# Side-chain choices in a minibinder for signal peptidase I

This site on signal peptidase I from Eubacteriales mixes hydrophobic strand residues with charged side chains and exposed backbone. The chemical problem for a 94-residue minibinder is to cover the nonpolar surface without leaving polar groups cut off from both water and a partner.

Target sequence: MTYEEYFKRHTELIYRNVGVSMLPMLKQGRDLFILKKKTDQRCKKYDVVLYYRKPGQYVLHRIVEVHEKEYVILGDNCEHKEYGIKEEDILAVMDSFVRKGKIISVSNWKYKLYAYLWYGIYPFRKQIFRWKRMAGRVRRVAKKAKK

Starting binder: MKSYKEASKELEEFYGGPPDPADLLLFNLLFFAAENPEEGEGFRKVSRRAYEVLKDLDLERILDRLLEFAKKYMPEKQFREFEKSVKEFKKFMQ

Co-folded model of the target and the binder:
Amino acid sequence: MTYEEYFKRHTELIYRNVGVSMLPMLKQGRDLFILKKKTDQRCKKYDVVLYYRKPGQYVLHRIVEVHEKEYVILGDNCEHKEYGIKEEDILAVMDSFVRKGKIISVSNWKYKLYAYLWYGIYPFRKQIFRWKRMAGRVRRVAKKAKK
Amino acid sequence: MKSYKEASKELEEFYGGPPDPADLLLFNLLFFAAENPEEGEGFRKVSRRAYEVLKDLDLERILDRLLEFAKKYMPEKQFREFEKSVKEFKKFMQ
Repeated sequence: MTYEEYFKRHTELIYRNVGVSMLPMLKQGRDLFILKKKTDQRCKKYDVVLYYRKPGQYVLHRIVEVHEKEYVILGDNCEHKEYGIKEEDILAVMDSFVRKGKIISVSNWKYKLYAYLWYGIYPFRKQIFRWKRMAGRVRRVAKKAKK
Repeated sequence: MKSYKEASKELEEFYGGPPDPADLLLFNLLFFAAENPEEGEGFRKVSRRAYEVLKDLDLERILDRLLEFAKKYMPEKQFREFEKSVKEFKKFMQ
């Protein structure tokens, strides 16, 4: 059964992300994500969505731009935006997450402030990714030179 | 102990492809509960929601299959924690 078929019969999914793409707010080993079936309404800026990424992938990332015919999506710990995501590609929207035995709604003002501020520093975070890549190259070059 | 990343990959192998979303939902919940035994109230609240979403399905069959996976792939200590989380979830099915 695909996610598309699942959401024909069910309105909620408990999801876990794999890896680090939604750090620091959403962490694989710390959090469960409660997703609700996409409605006919347009998604909002900063919504975290489960969407189909061609070919054959399902991804949980954040909407950072809303346009008439597409969404632009970016993982919280990702460097590059993903363009061209259509309404039909979006299967579910995160409603809440579970942390430390509590269900925390995305309507919580502290969560909303995080989403706003974290994307707001995206240009600076992009530069941090560049620094991390340079540091990794320097480390590998130094390791090679010793050998 | 296997990480969720490792276990989810093995689950896909066990199912011969991506697991059904209902099976994956229960696996995600039960694996999380096994990883976080101190989260009892959060587990109960989320489990109640999961049961209400999935109660139209053959949950016994799904849970038995997940136990079969866990027994085959998880270290003994981790399997016992997973088995315990299954038993706690089954209380909603009574």

All structures and binding outcomes here are computed predictions, and none has been measured. Each candidate is made from, and compared with, the working design, meaning the best so far.

1. How does D20E affect the predicted favourability of binding? It goes down. The binder's loop residue Asp20 rests against target Met1 and hydrogen-bonds to its backbone. Glutamate keeps the charge but adds a methylene, which may misplace the carboxylate, though the candidate yields no reliable bound structure to check.

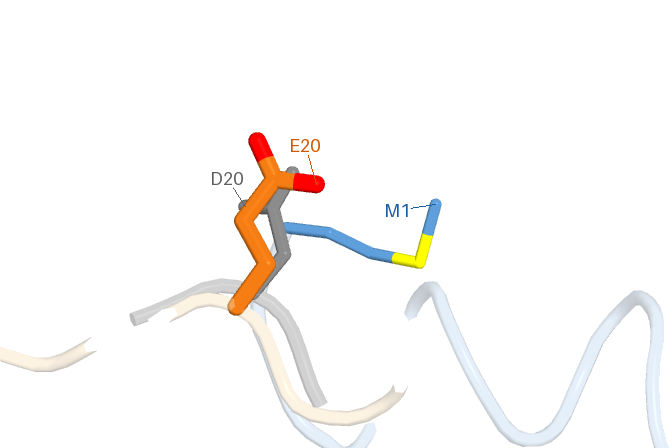
D20E near target Met1, with the old side chain gray, the new one orange and the target blue. The close-ups each come from a single predicted structure, whose polar contacts are dashed; the discussion ignores those that don't recur across predictions.

2. Is D20I/E41Y positive, negative or null for predicted affinity? Negative, most likely. Isoleucine cannot make a side-chain hydrogen bond to target Met1, while binder Glu41, in helix 3, only grazes target Gly101 to begin with. The new complex is uncertain. A preference for aspartate at position 20 would fit both candidates so far, but Tyr41 may share the blame.

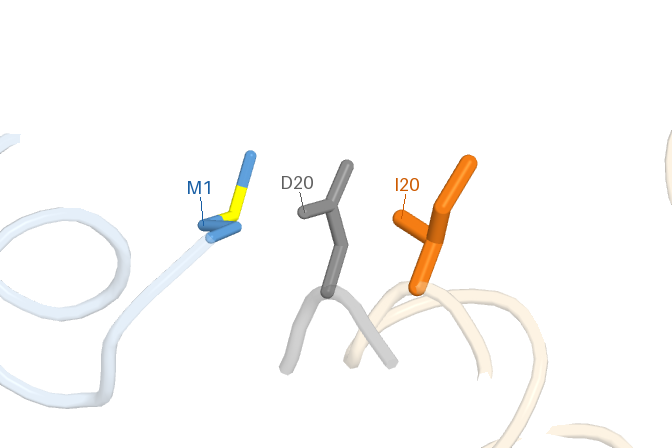
D20I beside target Met1.

3. After Y4Q/L24H, how well is this binder expected to bind? Probably less well than before. Binder Tyr4, in helix 1, lies against target Arg16 and Val18, whereas binder Leu24, in helix 2, hardly reaches target Tyr3. Losing the aromatic ring is a plausible cost, but the substitutions are not separated and their contacts cannot be modelled with confidence.

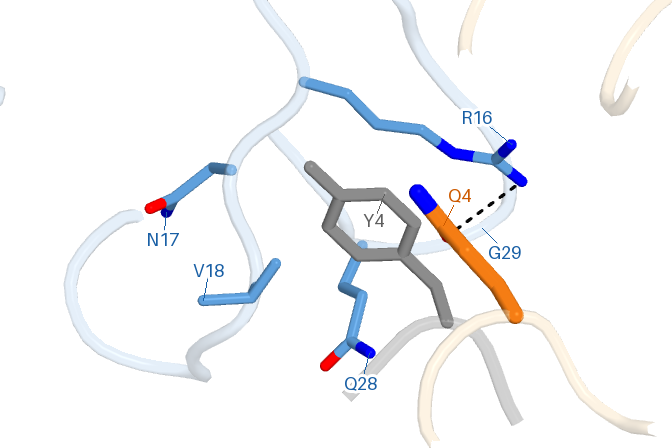
Y4Q with target Arg16, Asn17 and Val18.

4. Is K5M/R49Y likely to reinforce the interaction? No, it is predicted to undermine it severely. Binder Lys5 touches target Val18. In helix 3, binder Arg49 forms a salt bridge with target Glu12 and leans on Ile34, although it also sits near the target's like-charged Lys36. Tyrosine cannot keep that bridge, which may explain the loss, but there is no dependable structure and Met5 may contribute.

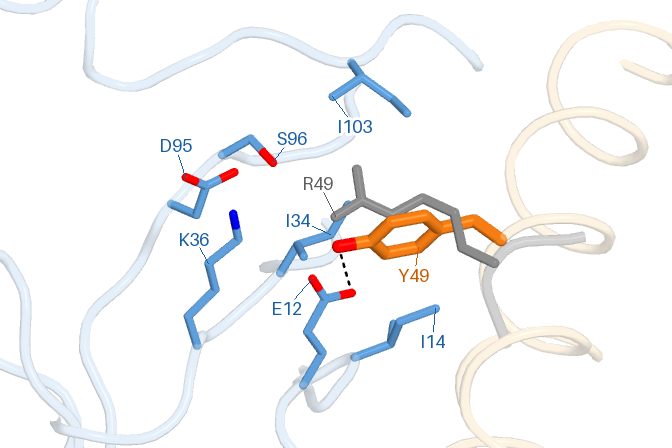
R49Y among target Glu12, Ile34, Lys36 and Asp95.

5. Say we put F32Y/V46L into the binder: gain, loss or no real change in binding? A predicted gain. In helix 2, binder Phe32 contacts target Arg16, Arg30, Asp31 and Leu32; tyrosine keeps Arg16 and Leu32 and trades the others for Val98. In helix 3, binder Leu46 retains valine's contacts with target Val98 and Ile103 but leaves Ile14. Binder Asp56 also gains a salt bridge to target Arg9. A ring with a polar tip may suit this partly hydrophobic patch, though neither substitution can be credited alone. Both enter the working design.

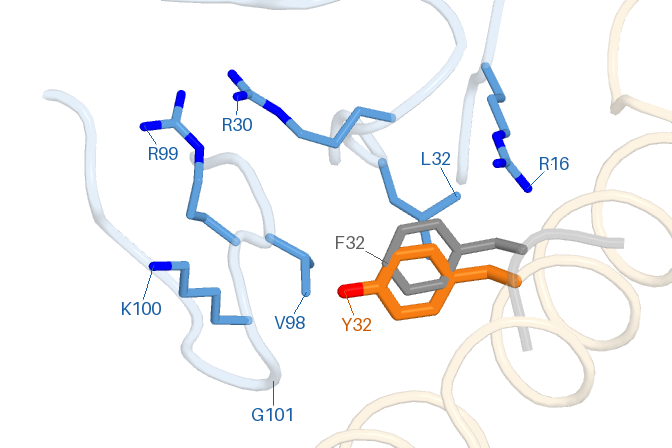
F32Y with target Arg16, Arg30, Leu32 and Val98.

6. What does K5E do to the computed favourability of binding? It goes up. In the working design, Lys5 of helix 1 only brushes target Val18, and glutamate settles against it. The charge reversal creates no salt bridge, so the contacts explain little beyond that closer packing. K5E is carried forward.

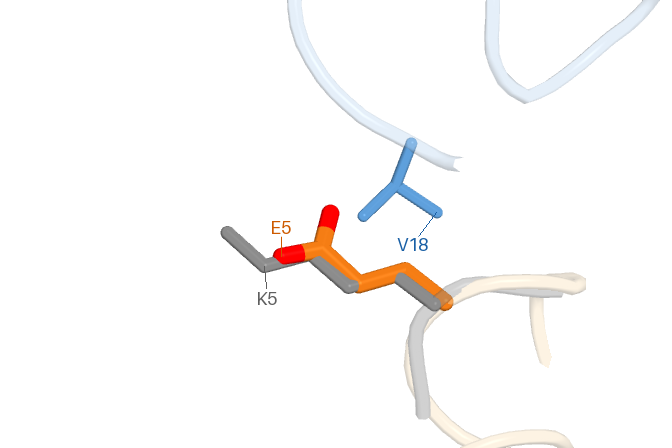
K5E beside target Val18.

7. How does G42V rate for predicted affinity: positive, negative or null? Strongly positive, most likely. Binder Gly42, in helix 3, scarcely meets target Gly101, while valine nestles against target Val98, Gly101 and Ile103. It probably fills a hydrophobic gap, and replacing glycine may also steady the helix. Elsewhere, binder Leu29 gains target Ile14, and binder Leu54 and Leu57 gain target His10. The binder gives up a Tyr32 hydrogen bond to the target's Gly101 backbone, Leu46 contact with target Val98 and Arg49 contact with target Ile34. G42V joins the working design.

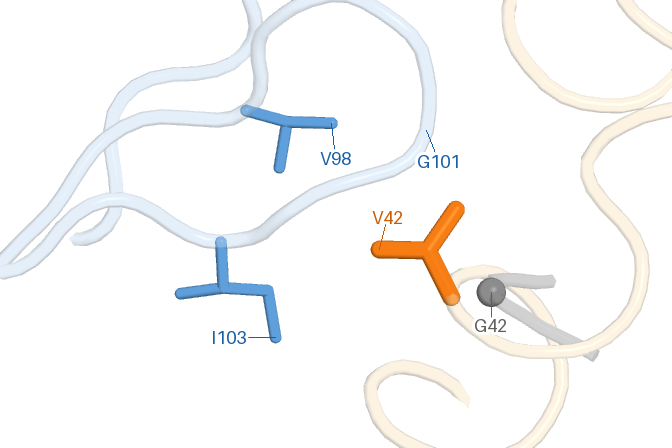
G42V with target Val98, Gly101 and Ile103.

8. With Y32L/L54F, how well is the binder predicted to bind? Probably far less well. Binder Tyr32 covers target Leu32 and Val98, and binder Leu54, in helix 3, fits against target Tyr6 and His10. The candidate cannot be placed reliably on the target. Leucine may cover too little at one position, or phenylalanine may crowd the other.

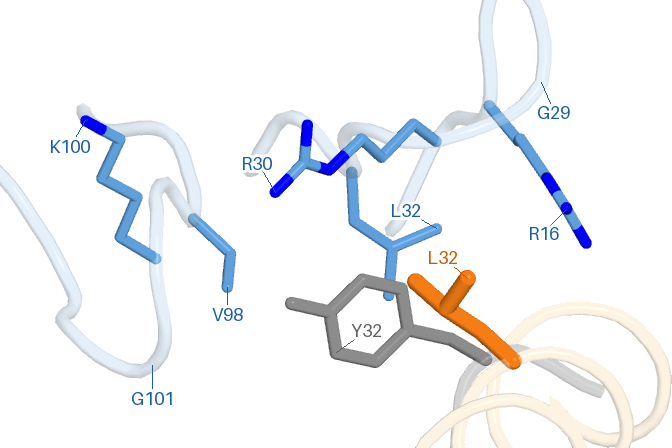
Y32L with target Arg16, Leu32 and Val98.

9. Should L25F/L46P reinforce the interaction? No, it is expected to weaken it greatly. Binder Phe25, in helix 2, keeps leucine's contacts with target Leu13 and Ile14, while binder Pro46 keeps target Ile103 but loses Ile34. Binder Val42 parts from target Val98 and Ile103, and binder Tyr4 loses its hydrogen bond to the target's Arg16 backbone. New contacts from binder Tyr32 to target Arg16 and Arg30 apparently do not compensate. Proline lacks a backbone NH and plausibly distorts helix 3, though its effect is not isolated.

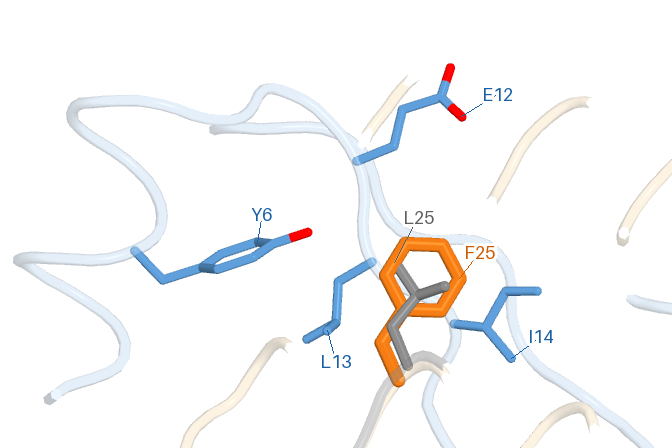
L25F with target Tyr6, Glu12, Leu13 and Ile14.

10. Suppose the binder carries L25W: gain, loss or no real change? A loss in modelled binding. Tryptophan reaches beyond target Leu13 and Ile14 to Tyr6 and Glu12, and binder Leu46 picks up target Ile14. However, binder Asn28 loses its hydrogen bond to that isoleucine's backbone, and binder Leu29 loses its packing there. The larger ring seems to win contacts by displacing its neighbours on helix 2.

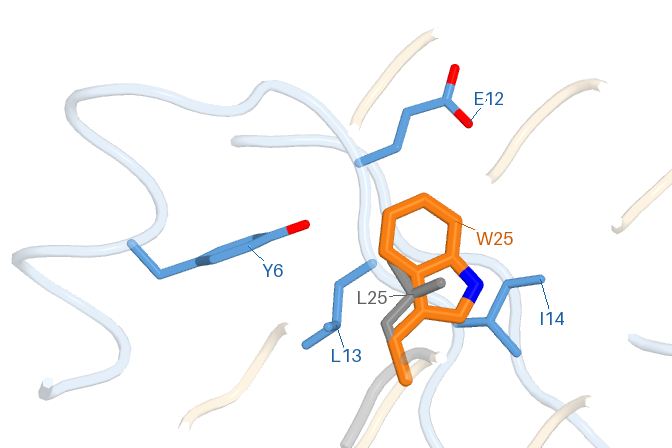
L25W with target Tyr6, Glu12, Leu13 and Ile14.

11. How is the predicted favourability of binding affected by D56A? It is essentially unaffected. The binder's loop residue Asp56 no longer shows its bridge to target Arg9 and only skims target His10. Alanine makes no lasting contact, so there seems little to lose or gain. The working design keeps Asp56.

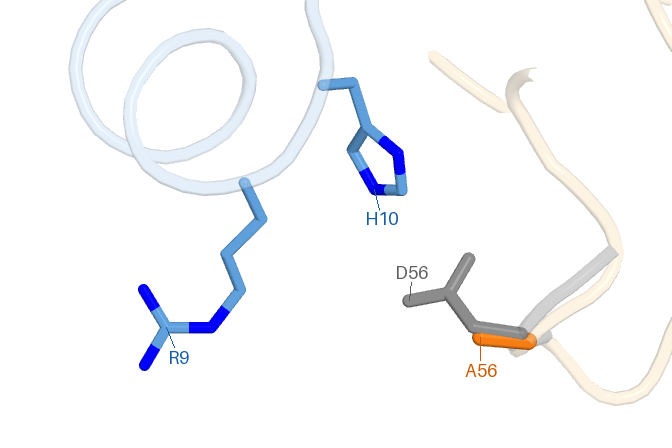
D56A near target Arg9 and His10.

12. Is Y32E positive, negative or null for computed affinity? Strongly negative, most likely. Glutamate keeps target Leu32 and forms a salt bridge with target Arg16, but loses tyrosine's contact with target Val98. Binder Val42 also leaves Val98, and binder Tyr4 and Asn28 lose their hydrogen bonds to the target backbone. Binder Leu46 and Arg49 regain target Val98 and Ile34, respectively. An added charge pair appears to be poor compensation for aromatic packing and those hydrogen bonds.

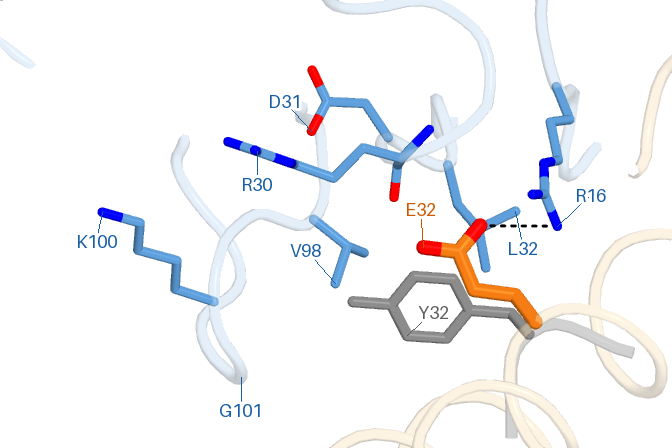
Y32E with target Arg16, Leu32 and Val98.

13. After Y4W/P21L, what binding is expected? Probably much poorer than before. Binder Trp4 still lies along target Arg16, Asn17 and Val18, but lacks tyrosine's hydrogen bond to the Arg16 backbone. In helix 2, binder Leu21 keeps proline's contacts with target Tyr3 and Tyr6 but loses Met1. Binder Asp20 loses its hydrogen bond to Met1, while binder Val53 and Leu54 leave target Glu12 and Tyr6, respectively. Either substitution could be responsible, since each plausibly loosens a hold on the target backbone.

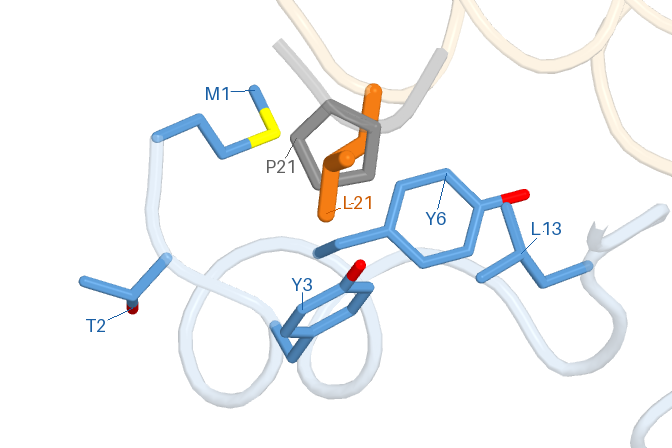
P21L with target Met1, Tyr3 and Tyr6.

14. Is K45S likely to reinforce the interaction? No, it is predicted to leave it much as it is. Binder Lys45, in helix 3, lies against target Ile103, which serine hardly reaches. That contact seems dispensable, perhaps because binder Val42 and Leu46 already cover the same residue. The working design keeps Lys45.

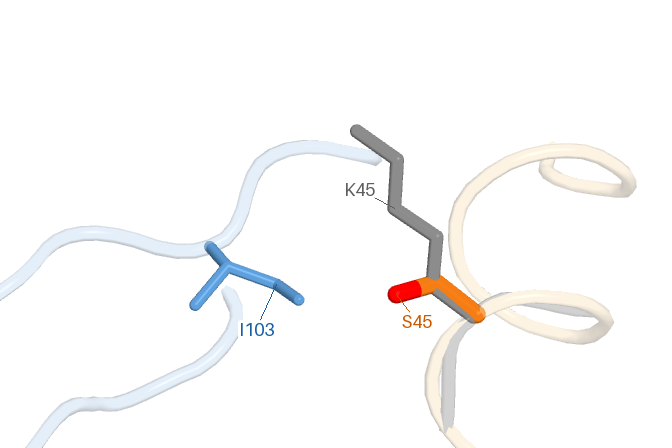
K45S beside target Ile103.

15. Say we introduce R49K: gain, loss or no real change? No real change in predicted binding. Binder Arg49 now bridges to target Glu12 and Asp95. Lysine keeps the Glu12 bridge and adds packing against target Glu12 and Ile34, while binder Leu29 loses target Ile14. A positive charge that reaches Glu12 may be sufficient here. Arg49 stays in the working design.

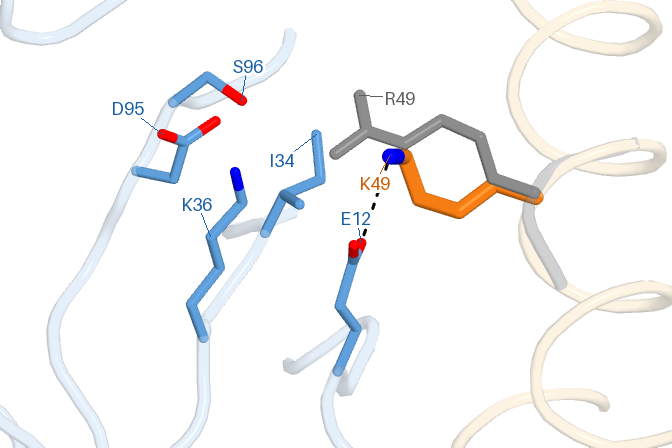
R49K among target Glu12, Ile34, Lys36 and Asp95.

16. How does E5Y/A50V affect the computed favourability of binding? It goes down sharply. Binder Tyr5 touches target Val18 as glutamate does, and in helix 3, binder Val50 presses on target Ile14, which alanine scarcely reaches. These contacts do not explain the drop. Crowding at position 50 and the loss of charge at position 5 are both possible causes.

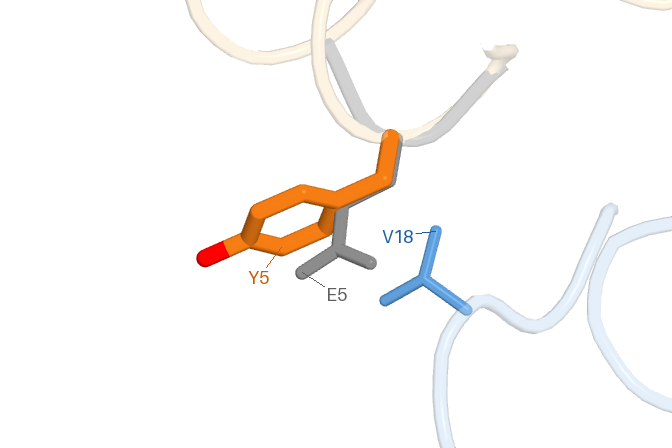
E5Y beside target Val18.

The best design overall is candidate 7, which carries K5E/F32Y/G42V/V46L. Its interface is modelled with confidence, and it is predicted to bind far better than the start.

Final binder: MKSYEEASKELEEFYGGPPDPADLLLFNLLFYAAENPEEGEVFRKLSRRAYEVLKDLDLERILDRLLEFAKKYMPEKQFREFEKSVKEFKKFMQ

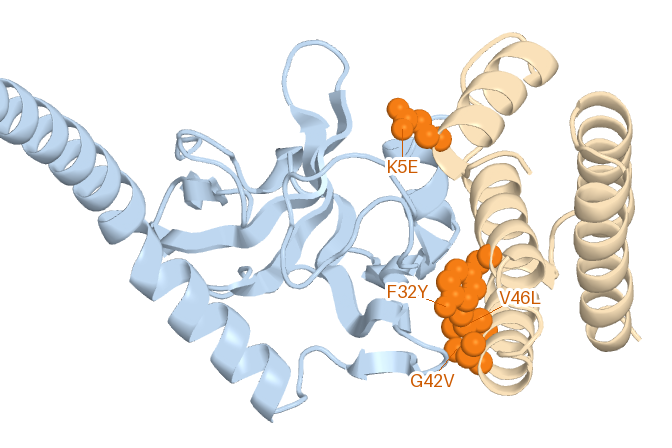
The final complex, with the target pale blue, the binder pale orange and side chains that differ from the start as orange spheres.

The predictions favor hydrophobic cover over target Leu32, Val98 and Ile103. Valine at binder position 42 has the clearest support, alongside an aromatic ring at 32 and an aliphatic side chain at 46, with tyrosine and leucine the best pair tried. Against target Leu13 and Ile14, leucine at binder position 25 fares better than tryptophan.

Around that packing, the models favor hydrogen bonds from binder Tyr4, Asp20 and Asn28 to the target backbone at Arg16, Met1 and Ile14, respectively. They also prefer glutamate to lysine at binder position 5, and accept arginine or lysine at 49, facing target Glu12. Binder positions 45 and 56 tolerate smaller side chains. The predictions argue against lengthening Asp20, exchanging the ring at 32 for a carboxylate, adding bulk that displaces hydrogen bonds to the target backbone and, less certainly, placing proline within helix 3.